# Mutating a minibinder against XisI

The target was the XisI protein from Bacteroidota.

Target sequence: MDKIEKYESAILTILKKYAAIKYANIKGGNQLIVDKENRHYQVLTLGWDEDRYVHDCPLHFDIIGDKVWVQQNMTEWDVAKMLEDQGVPRKNIVIGFLSSELRAFSDYATD

Starting binder sequence: EKPDVEEVVSSLMGPSNLKDTEAYIKFEKELVEEVKKIIDEVDDPREALKEAMKLHRKLARKFLKEVFGLEN

Co-folded model of the target and the binder:
């Protein structure tokens, strides 16, 4: 399995686990959204919470070049650590939702 | 040398269509207050960012439980 396929597999493992979560207060749930051609991977939370419509993205990953970009994480999960645990090297992980200045302080790649 | 508090909070909170909820406002307020303390008290900017991200994940759990009814 080449490097990109391994990274995609790691991303999808995380996203499938999150998408399986059920929420008590939302009439709807999590959708797994995968664009393998352009290497975009996300979960959307959609549904009605009583009188409020929820449409929100808790998790979003891209593969850009040979690196995994964490573009969104509004969850309790340390998804960068989860990527590491699945064999993605720290040097190939970018915390994309951090500004480039803040990425200089992270334990992951800056770009 | 020190991470900017507003930049850290803005990066971690991102966009959300839930910004008007009481739970989200509480989440962001707690994050701002605690990130200020972390940046003031932790000299190493790398450790400060790490602690801020850990805090954000803890507060995100509280938010998900309160709004979405997330249970373990």
């Amino acid at each position: 399995m080449d490097k990109i396929e391994k990274y995609e597999s790691a991303i999808l493992t995380i996203l499938k686990k999150y998408a399986a979560i059920k929420y008590a207060n939302i009439k709807g749930g999590n959708q797994l959204i995968v664009d393998k051609e352009n290497r975009h991977y996300q979960v959307l939370t959609l549904g009605w919470d009583e009188d409020r419509y929820v449409h929100d993205c808790p998790l979003h990953f891209d593969i850009i070049g040979d690196k995994v970009w964490v573009q969104q994480n509004m969850t309790e999960w340390d998804v960068a650590k989860m990527l590491e645990d699945q064999g993605v090297p720290r040097k190939n992980i970018v915390i994309g939702f951090l500004s480039s200045e803040l990425r200089a302080f992270s334990d992951y790649a800056t770009d | 040398e020190k991470p900017d508090v507003e930049e850290v909070v803005s990066s971690l909170m991102g966009p959300s269509n839930l910004k008007d909820t009481e739970a989200y406002i509480k989440f962001e307020k707690e994050l701002v207050e605690e990130v200020k303390k972390i940046i003031d008290e932790v000299d190493d900017p790398r450790e400060a960012l790490k602690e801020a991200m850990k805090l954000h994940r803890k507060l995100a759990r509280k938010f998900l439980k309160e709004v979405f009814g997330l249970e373990n």

Every structure and every effect on binding described here came from prediction, so each is a plausible estimate and none was measured.

## 1. P15E

P15E left the modelled interaction essentially unchanged and was not kept. In this binder loop, proline and glutamate both only grazed target Q72, which probably explains why trading a rigid ring for a flexible acid mattered so little.

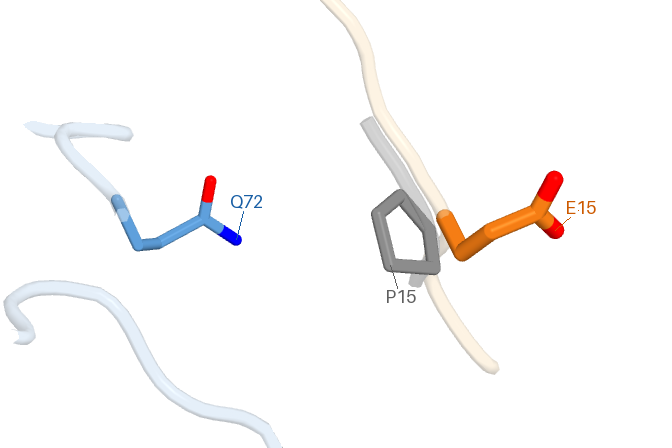
P15E near target Q72, with the old side chain gray, the new one orange and target residues blue. These views use one predicted model apiece and draw its polar contacts as dashes; the text counts only contacts that most of the models share.

## 2. F68A+L70F

With F68A+L70F the modelled interface deteriorated, so the parent sequence stayed. F68, at the end of binder helix 3, had rested against target Y23, I26, T45 and V54. Alanine kept the backbone hydrogen bonds to target A24 and N25 but no longer reached T45 or V54. In the following loop, F70 added target I21 to the existing Y23 contact. An underfilled site at 68 was a plausible cause, although the two mutations could not be separated.

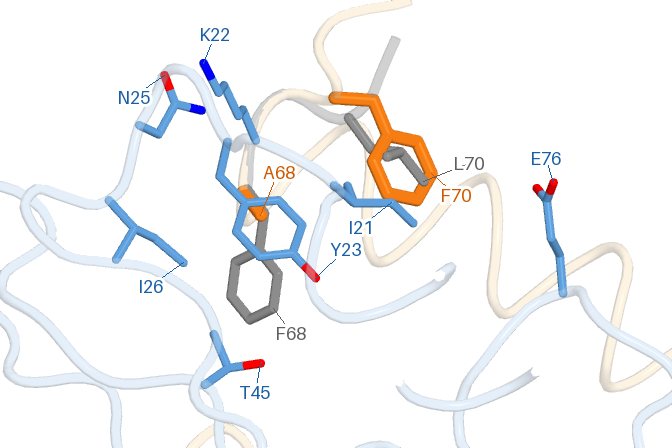
F68A+L70F among target I21, Y23, N25, I26 and T45.

## 3. F68E

F68E weakened the modelled interaction and was dropped. Glutamate still touched target Y23 and I26, but lost T45, V54 and the backbone hydrogen bond to A24. It also brought a negative charge close to target D56. A largely apolar site bordered by an acid seemed a poor home for a carboxylate.

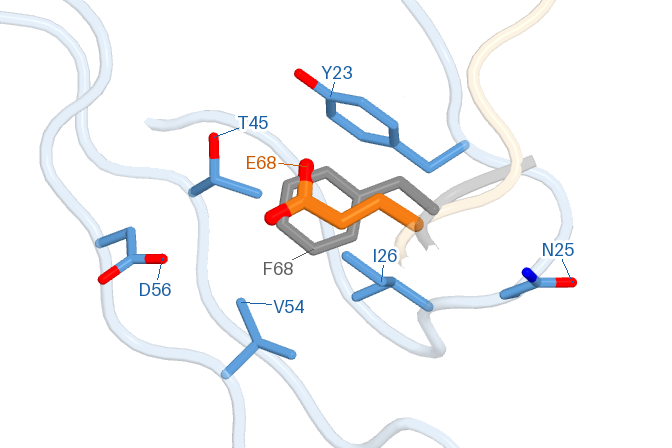
F68E with target Y23, I26, T45, V54 and D56.

## 4. F68L

The modelled interface improved with F68L, which became the parent sequence. Leucine held target Y23 and V54 and the backbone bonds to A24 and N25, while giving up I26 and T45. Elsewhere, binder L18 settled against target V54, and binder K50 against target D107. Perhaps a medium-sized hydrophobic side chain filled the site adequately while letting the rest of the binder seat better than the ring had.

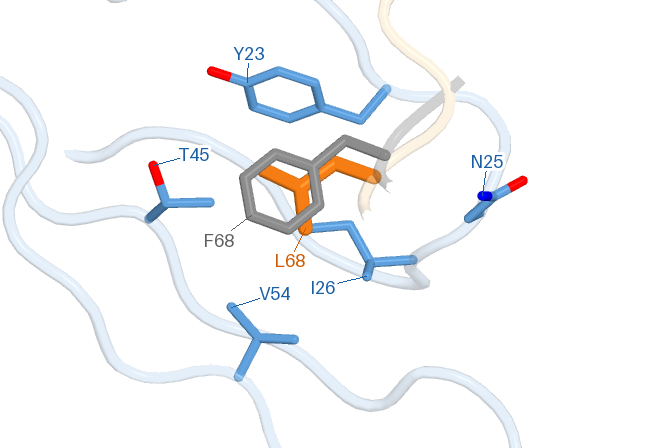
F68L with target Y23, N25, I26, T45 and V54.

## 5. G69H

G69H gave a weaker modelled interaction and was set aside. The glycine just beyond binder helix 3 had made a backbone hydrogen bond to target A24. Histidine leaned on target N25 instead, and both it and binder L68 lost their bonds to A24. The new L18 and K50 contacts also disappeared. Glycine permits backbone angles that are costly for other residues, and this turn may have needed them.

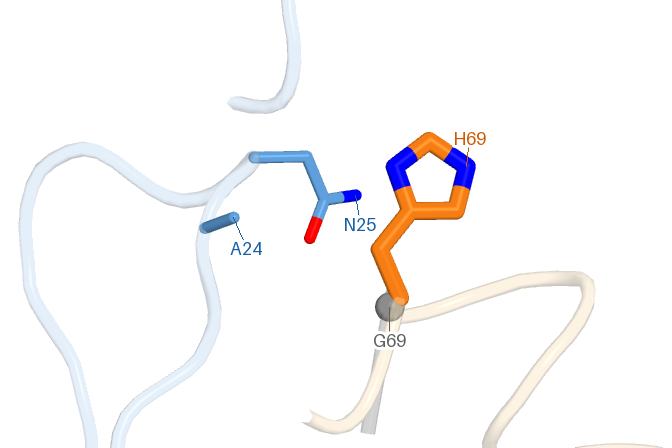
G69H beside target A24 and N25.

## 6. H56M

H56M made the modelled interface deteriorate sharply, and the histidine was retained. Both side chains lay against target M74 from binder helix 3, so the local contact did not explain the size of the effect. Farther away, binder N17 lost a hydrogen bond to the target H55 backbone, and binder L18 and K50 loosened from target V54 and D107. The flat, polar ring may have helped set the binder's overall position.

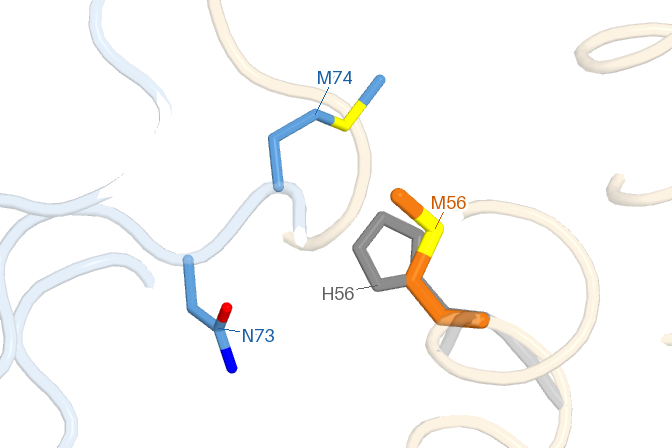
H56M next to target N73 and M74.

## 7. L18E+K50N

The modelled interaction held steady with L18E+K50N, and neither mutation was carried forward. In the binder loop, E18 exchanged hydrophobic contact with target V54 for a salt bridge to R52, at the price of approaching the like-charged D56. On helix 3, N50 replaced a salt bridge to target D107 with a hydrogen bond. Neighbouring contacts came and went, and the gains and losses may simply have cancelled.

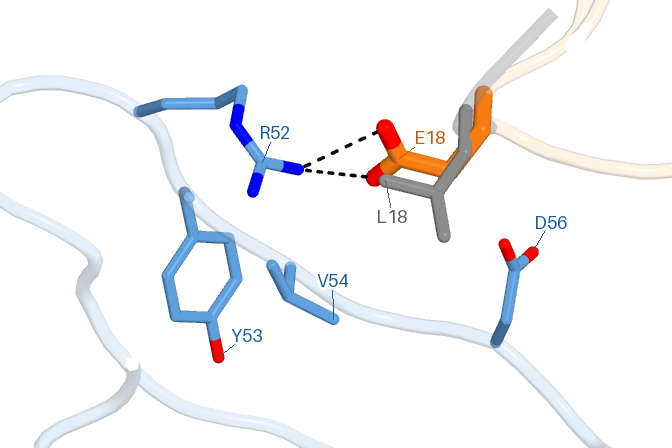
L18E with target R52, Y53, V54 and D56.

## 8. F27Y+R61H

F27Y+R61H produced a much weaker modelled interaction and was discarded. Y27, on binder helix 2, touched target M74 as phenylalanine had. H61, on helix 3, made a hydrogen bond to target E76 where the longer, charged arginine had made a salt bridge. Binder H56 lost target M74, while binder A60 shifted from T75 to M74. Either the added hydroxyl or the lost charge could have driven this rearrangement.

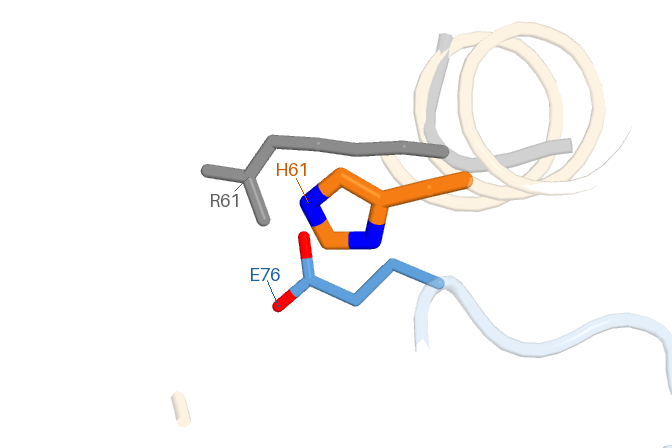
R61H facing target E76.

## 9. L68F+E71K

Under L68F+E71K the modelled interface deteriorated, leaving the parent sequence in place. The restored phenylalanine regained target I26 and T45, but binder L18 lost target V54 and binder S16 lost its hydrogen bond to target D56. In the terminal loop, K71 touched target A24 just as glutamate had. The result agreed with the preference for leucine in variant 4, though the charge reversal might have contributed.

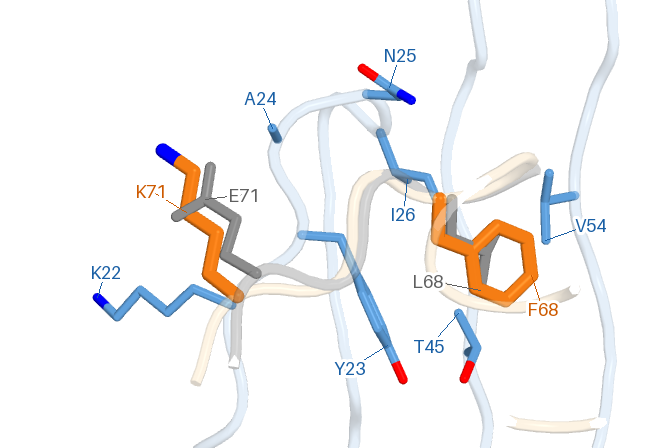
L68F+E71K with target Y23, A24, N25, I26, T45 and V54.

## 10. K65T

K65T made no appreciable difference to the modelled interface and was not adopted. This position on binder helix 3 only brushed target N25 with either side chain, so the lysine's length and charge apparently contributed little.

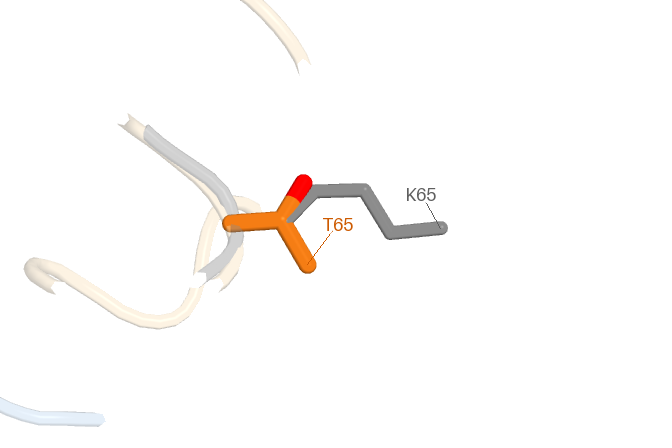
K65T, with no target residue near enough to be drawn.

## 11. M13L+L18M

The modelled interaction grew weaker with M13L+L18M, and the pair was dropped. Binder loop residue 13 remained at the fringe of target M74, while M18 kept target V54 and added D56. These contacts did not account for the decline, and neither mutation could be singled out.

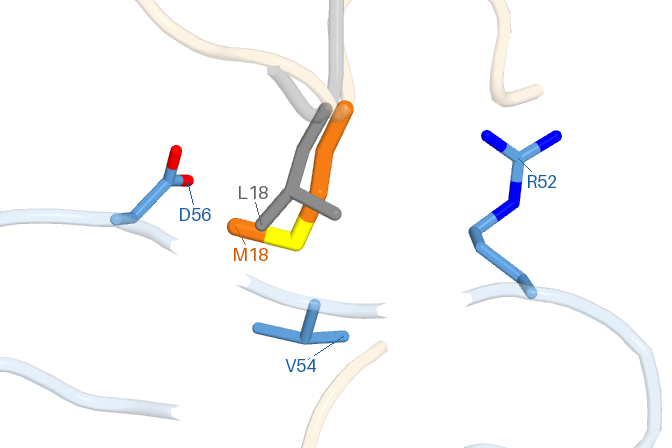
L18M with target R52, V54 and D56.

## 12. E7Q+R46L

E7Q+R46L weakened the modelled interaction, so the parent sequence stood. On binder helix 1, Q7 turned an unfavorable charge pairing with target E101 into a hydrogen bond, though it no longer nestled against S99. On helix 3, R46 had bonded to the backbone of target A104 and S106, rested on F105 and formed a salt bridge with D107. Leucine merely touched D107. Losing that polar network may have outweighed any relief at position 7, but neither mutation was tested alone.

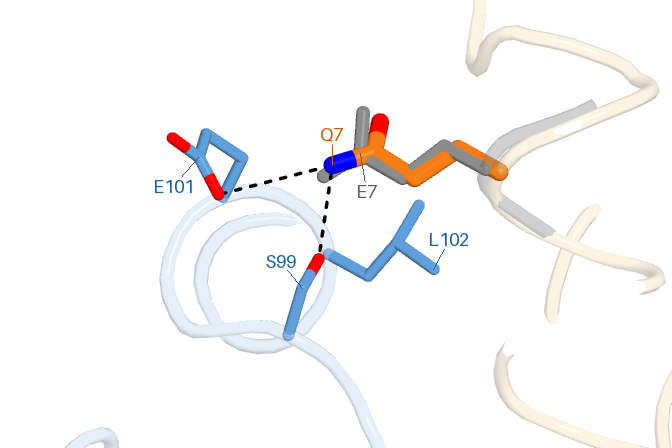
E7Q with target S99, E101 and L102.

## 13. N17D+L18F

N17D+L18F strengthened the modelled interaction, and both mutations joined F68L in the parent sequence. In the binder loop, D17 gave up a hydrogen bond to the target Y53 backbone but gained a salt bridge to R52, keeping its bonds to the H55 backbone and, through its own backbone, to R52 and D56. F18 spread across target R52, V54 and D56, where leucine had reached only V54.

Binder P15 and E66 also gained backbone hydrogen bonds to target Q72 and N25, respectively, although S16, T21 and F27 lost contacts. A complementary charge beside a broad ring plausibly suited this target strand, but the credit belonged to the pair.

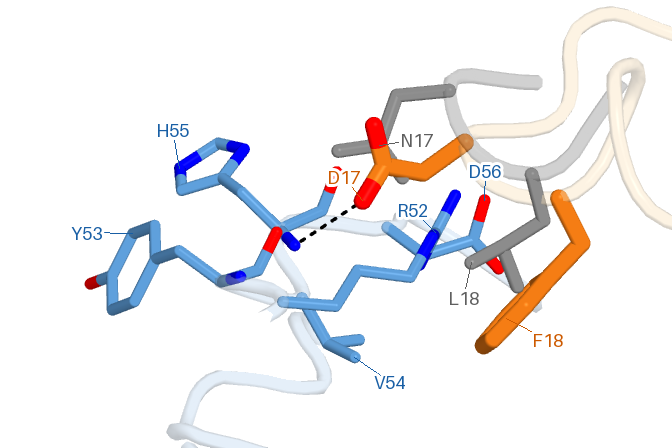
N17D+L18F against target R52, Y53, V54, H55 and D56.

## 14. S11L

The modelled interface deteriorated with S11L, which was not kept. Serine on binder helix 1 had touched target L98 and hydrogen-bonded to the S99 backbone. Leucine contacted both but could not make that bond. Binder E7 drew away from target S99 and L102, and binder P3 from target F105. Despite gains elsewhere, the bulky apolar group seemed to displace this end of the helix.

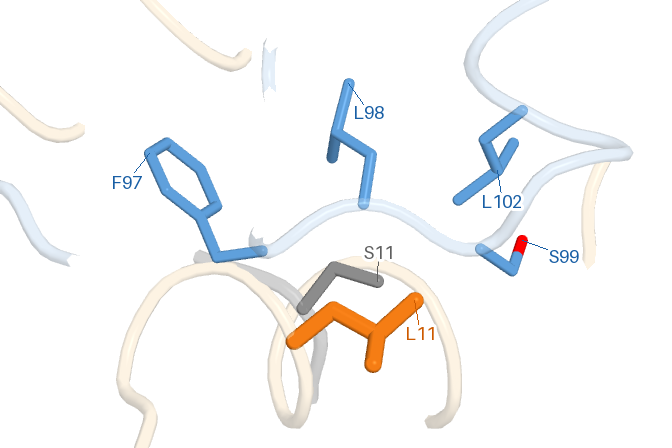
S11L with target F97, L98, S99 and L102.

## 15. K50N

K50N on its own left the modelled interaction about as strong as before, and lysine stayed. As in variant 7, a hydrogen bond replaced the salt bridge to target D107, and binder R46 moved against that aspartate. A neutral polar partner apparently sufficed here.

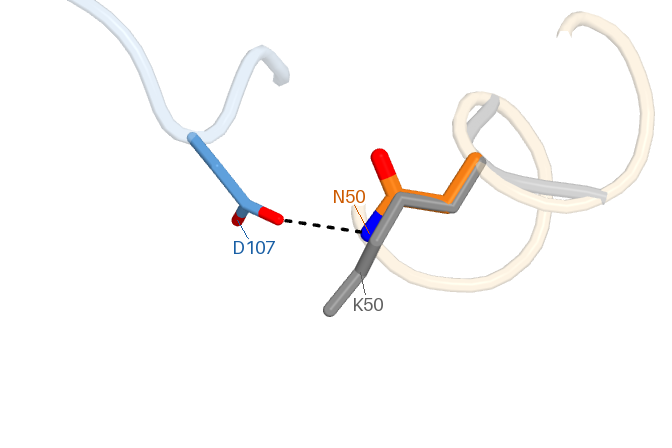
K50N facing target D107.

## 16. S11N

With S11N the modelled interface neither improved nor deteriorated, so serine remained. Asparagine preserved the hydrogen bond to the target S99 backbone and touched L102 as well as L98, while binder E7 and L49 lost some packing. Since asparagine and leucine are similar in length, the comparison with variant 14 suggested that polarity mattered more than strict smallness.

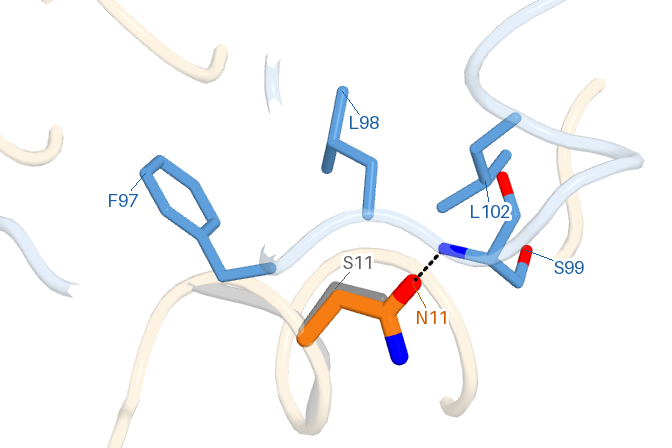
S11N with target F97, L98, S99 and L102.

## 17. D17E+R46L

D17E+R46L made the modelled interaction far weaker and was discarded. Glutamate kept the binder loop's charge but lost both the salt bridge to target R52 and the side-chain bond to the H55 backbone. L46 touched target F105, which was also arginine's only steady contact in this parent sequence. Binder P15, L49 and L64 lost contacts too. The extra methylene at 17 probably misplaced the carboxylate, although R46L could have shared responsibility.

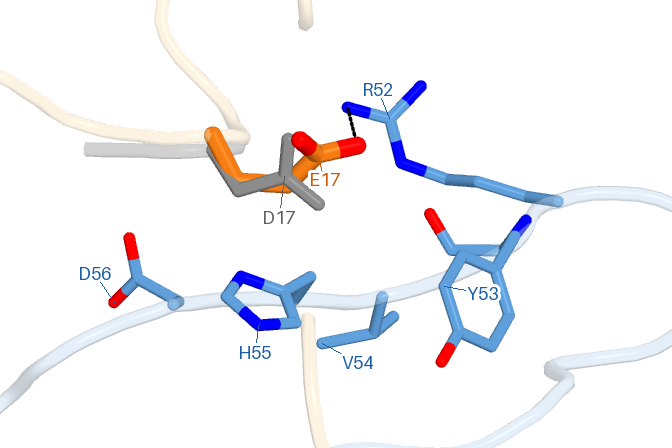
D17E with target R52, Y53, V54, H55 and D56.

## 18. G14A+H56V

A large deterioration of the modelled interface followed G14A+H56V, and the parent sequence was unchanged. Binder loop residue 14 still only skirted target Q72 and M74, but the short, branched V56 lost M74 and found no steady replacement. Binder P15 lost its bond to target Q72, and binder L64 left target T75. This echoed the sensitivity of position 56 in variant 6, though removing a loop glycine could also have been costly.

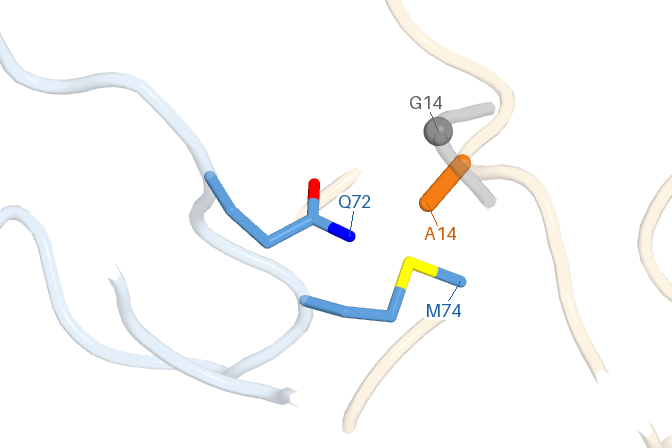
G14A near target Q72 and M74.

## 19. L70A

L70A had no clear effect on the modelled interaction and was not carried forward. Alanine in the binder's terminal loop still touched target Y23, suggesting that the rest of the leucine side chain added little.

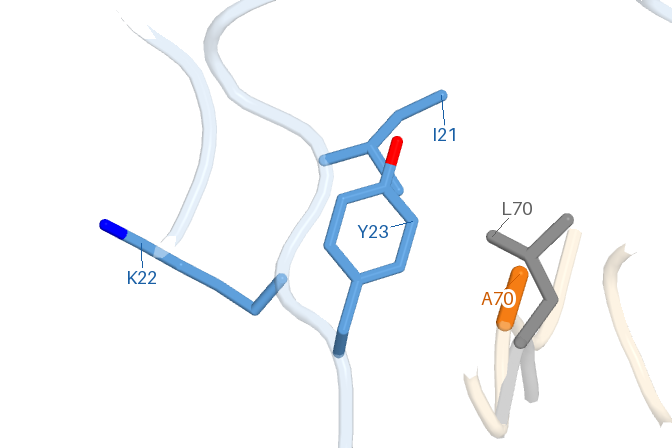
L70A with target I21, K22 and Y23.

## The final design and the target's preferences

The best design was variant 13, carrying N17D+L18F+F68L. Its interface was predicted with confidence, and its modelled interaction was much stronger than that of the starting binder.

Final binder sequence: EKPDVEEVVSSLMGPSDFKDTEAYIKFEKELVEEVKKIIDEVDDPREALKEAMKLHRKLARKFLKEVLGLEN

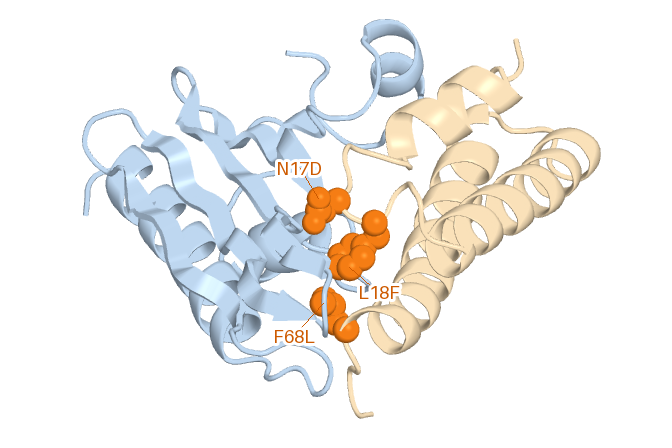
The final complex, with the target pale blue, the binder pale orange and the side chains changed by N17D+L18F+F68L shown as orange spheres.

The predictions favored a medium-sized hydrophobic residue at binder position 68, against target Y23, I26 and T45, followed by a glycine that let the backbone pair with target A24. Along target R52 to D56, they favored aspartate at binder position 17 together with phenylalanine at 18. Histidine was preferred at binder position 56, against target M74, and a hydrogen-bonding serine or asparagine at 11, beside the target S99 backbone.

Binder helix 3 carried much of the remaining interface. Its hydrophobic L49 and M53 met target F97, L98 and F105, and its basic R57 and R61 paired with target D78 and E76. None of these was mutated alone, so their importance was inferred mainly from contacts. Binder positions 15, 50, 65 and 70 tolerated the single mutations tried.

The predictions argued most directly against an acid or a phenylalanine at binder position 68, histidine at 69, methionine at 56 and leucine at 11. Glutamate at 17, leucine at 46, valine at 56 and the F27Y+R61H pair also looked worth avoiding, on the less certain evidence of double mutants.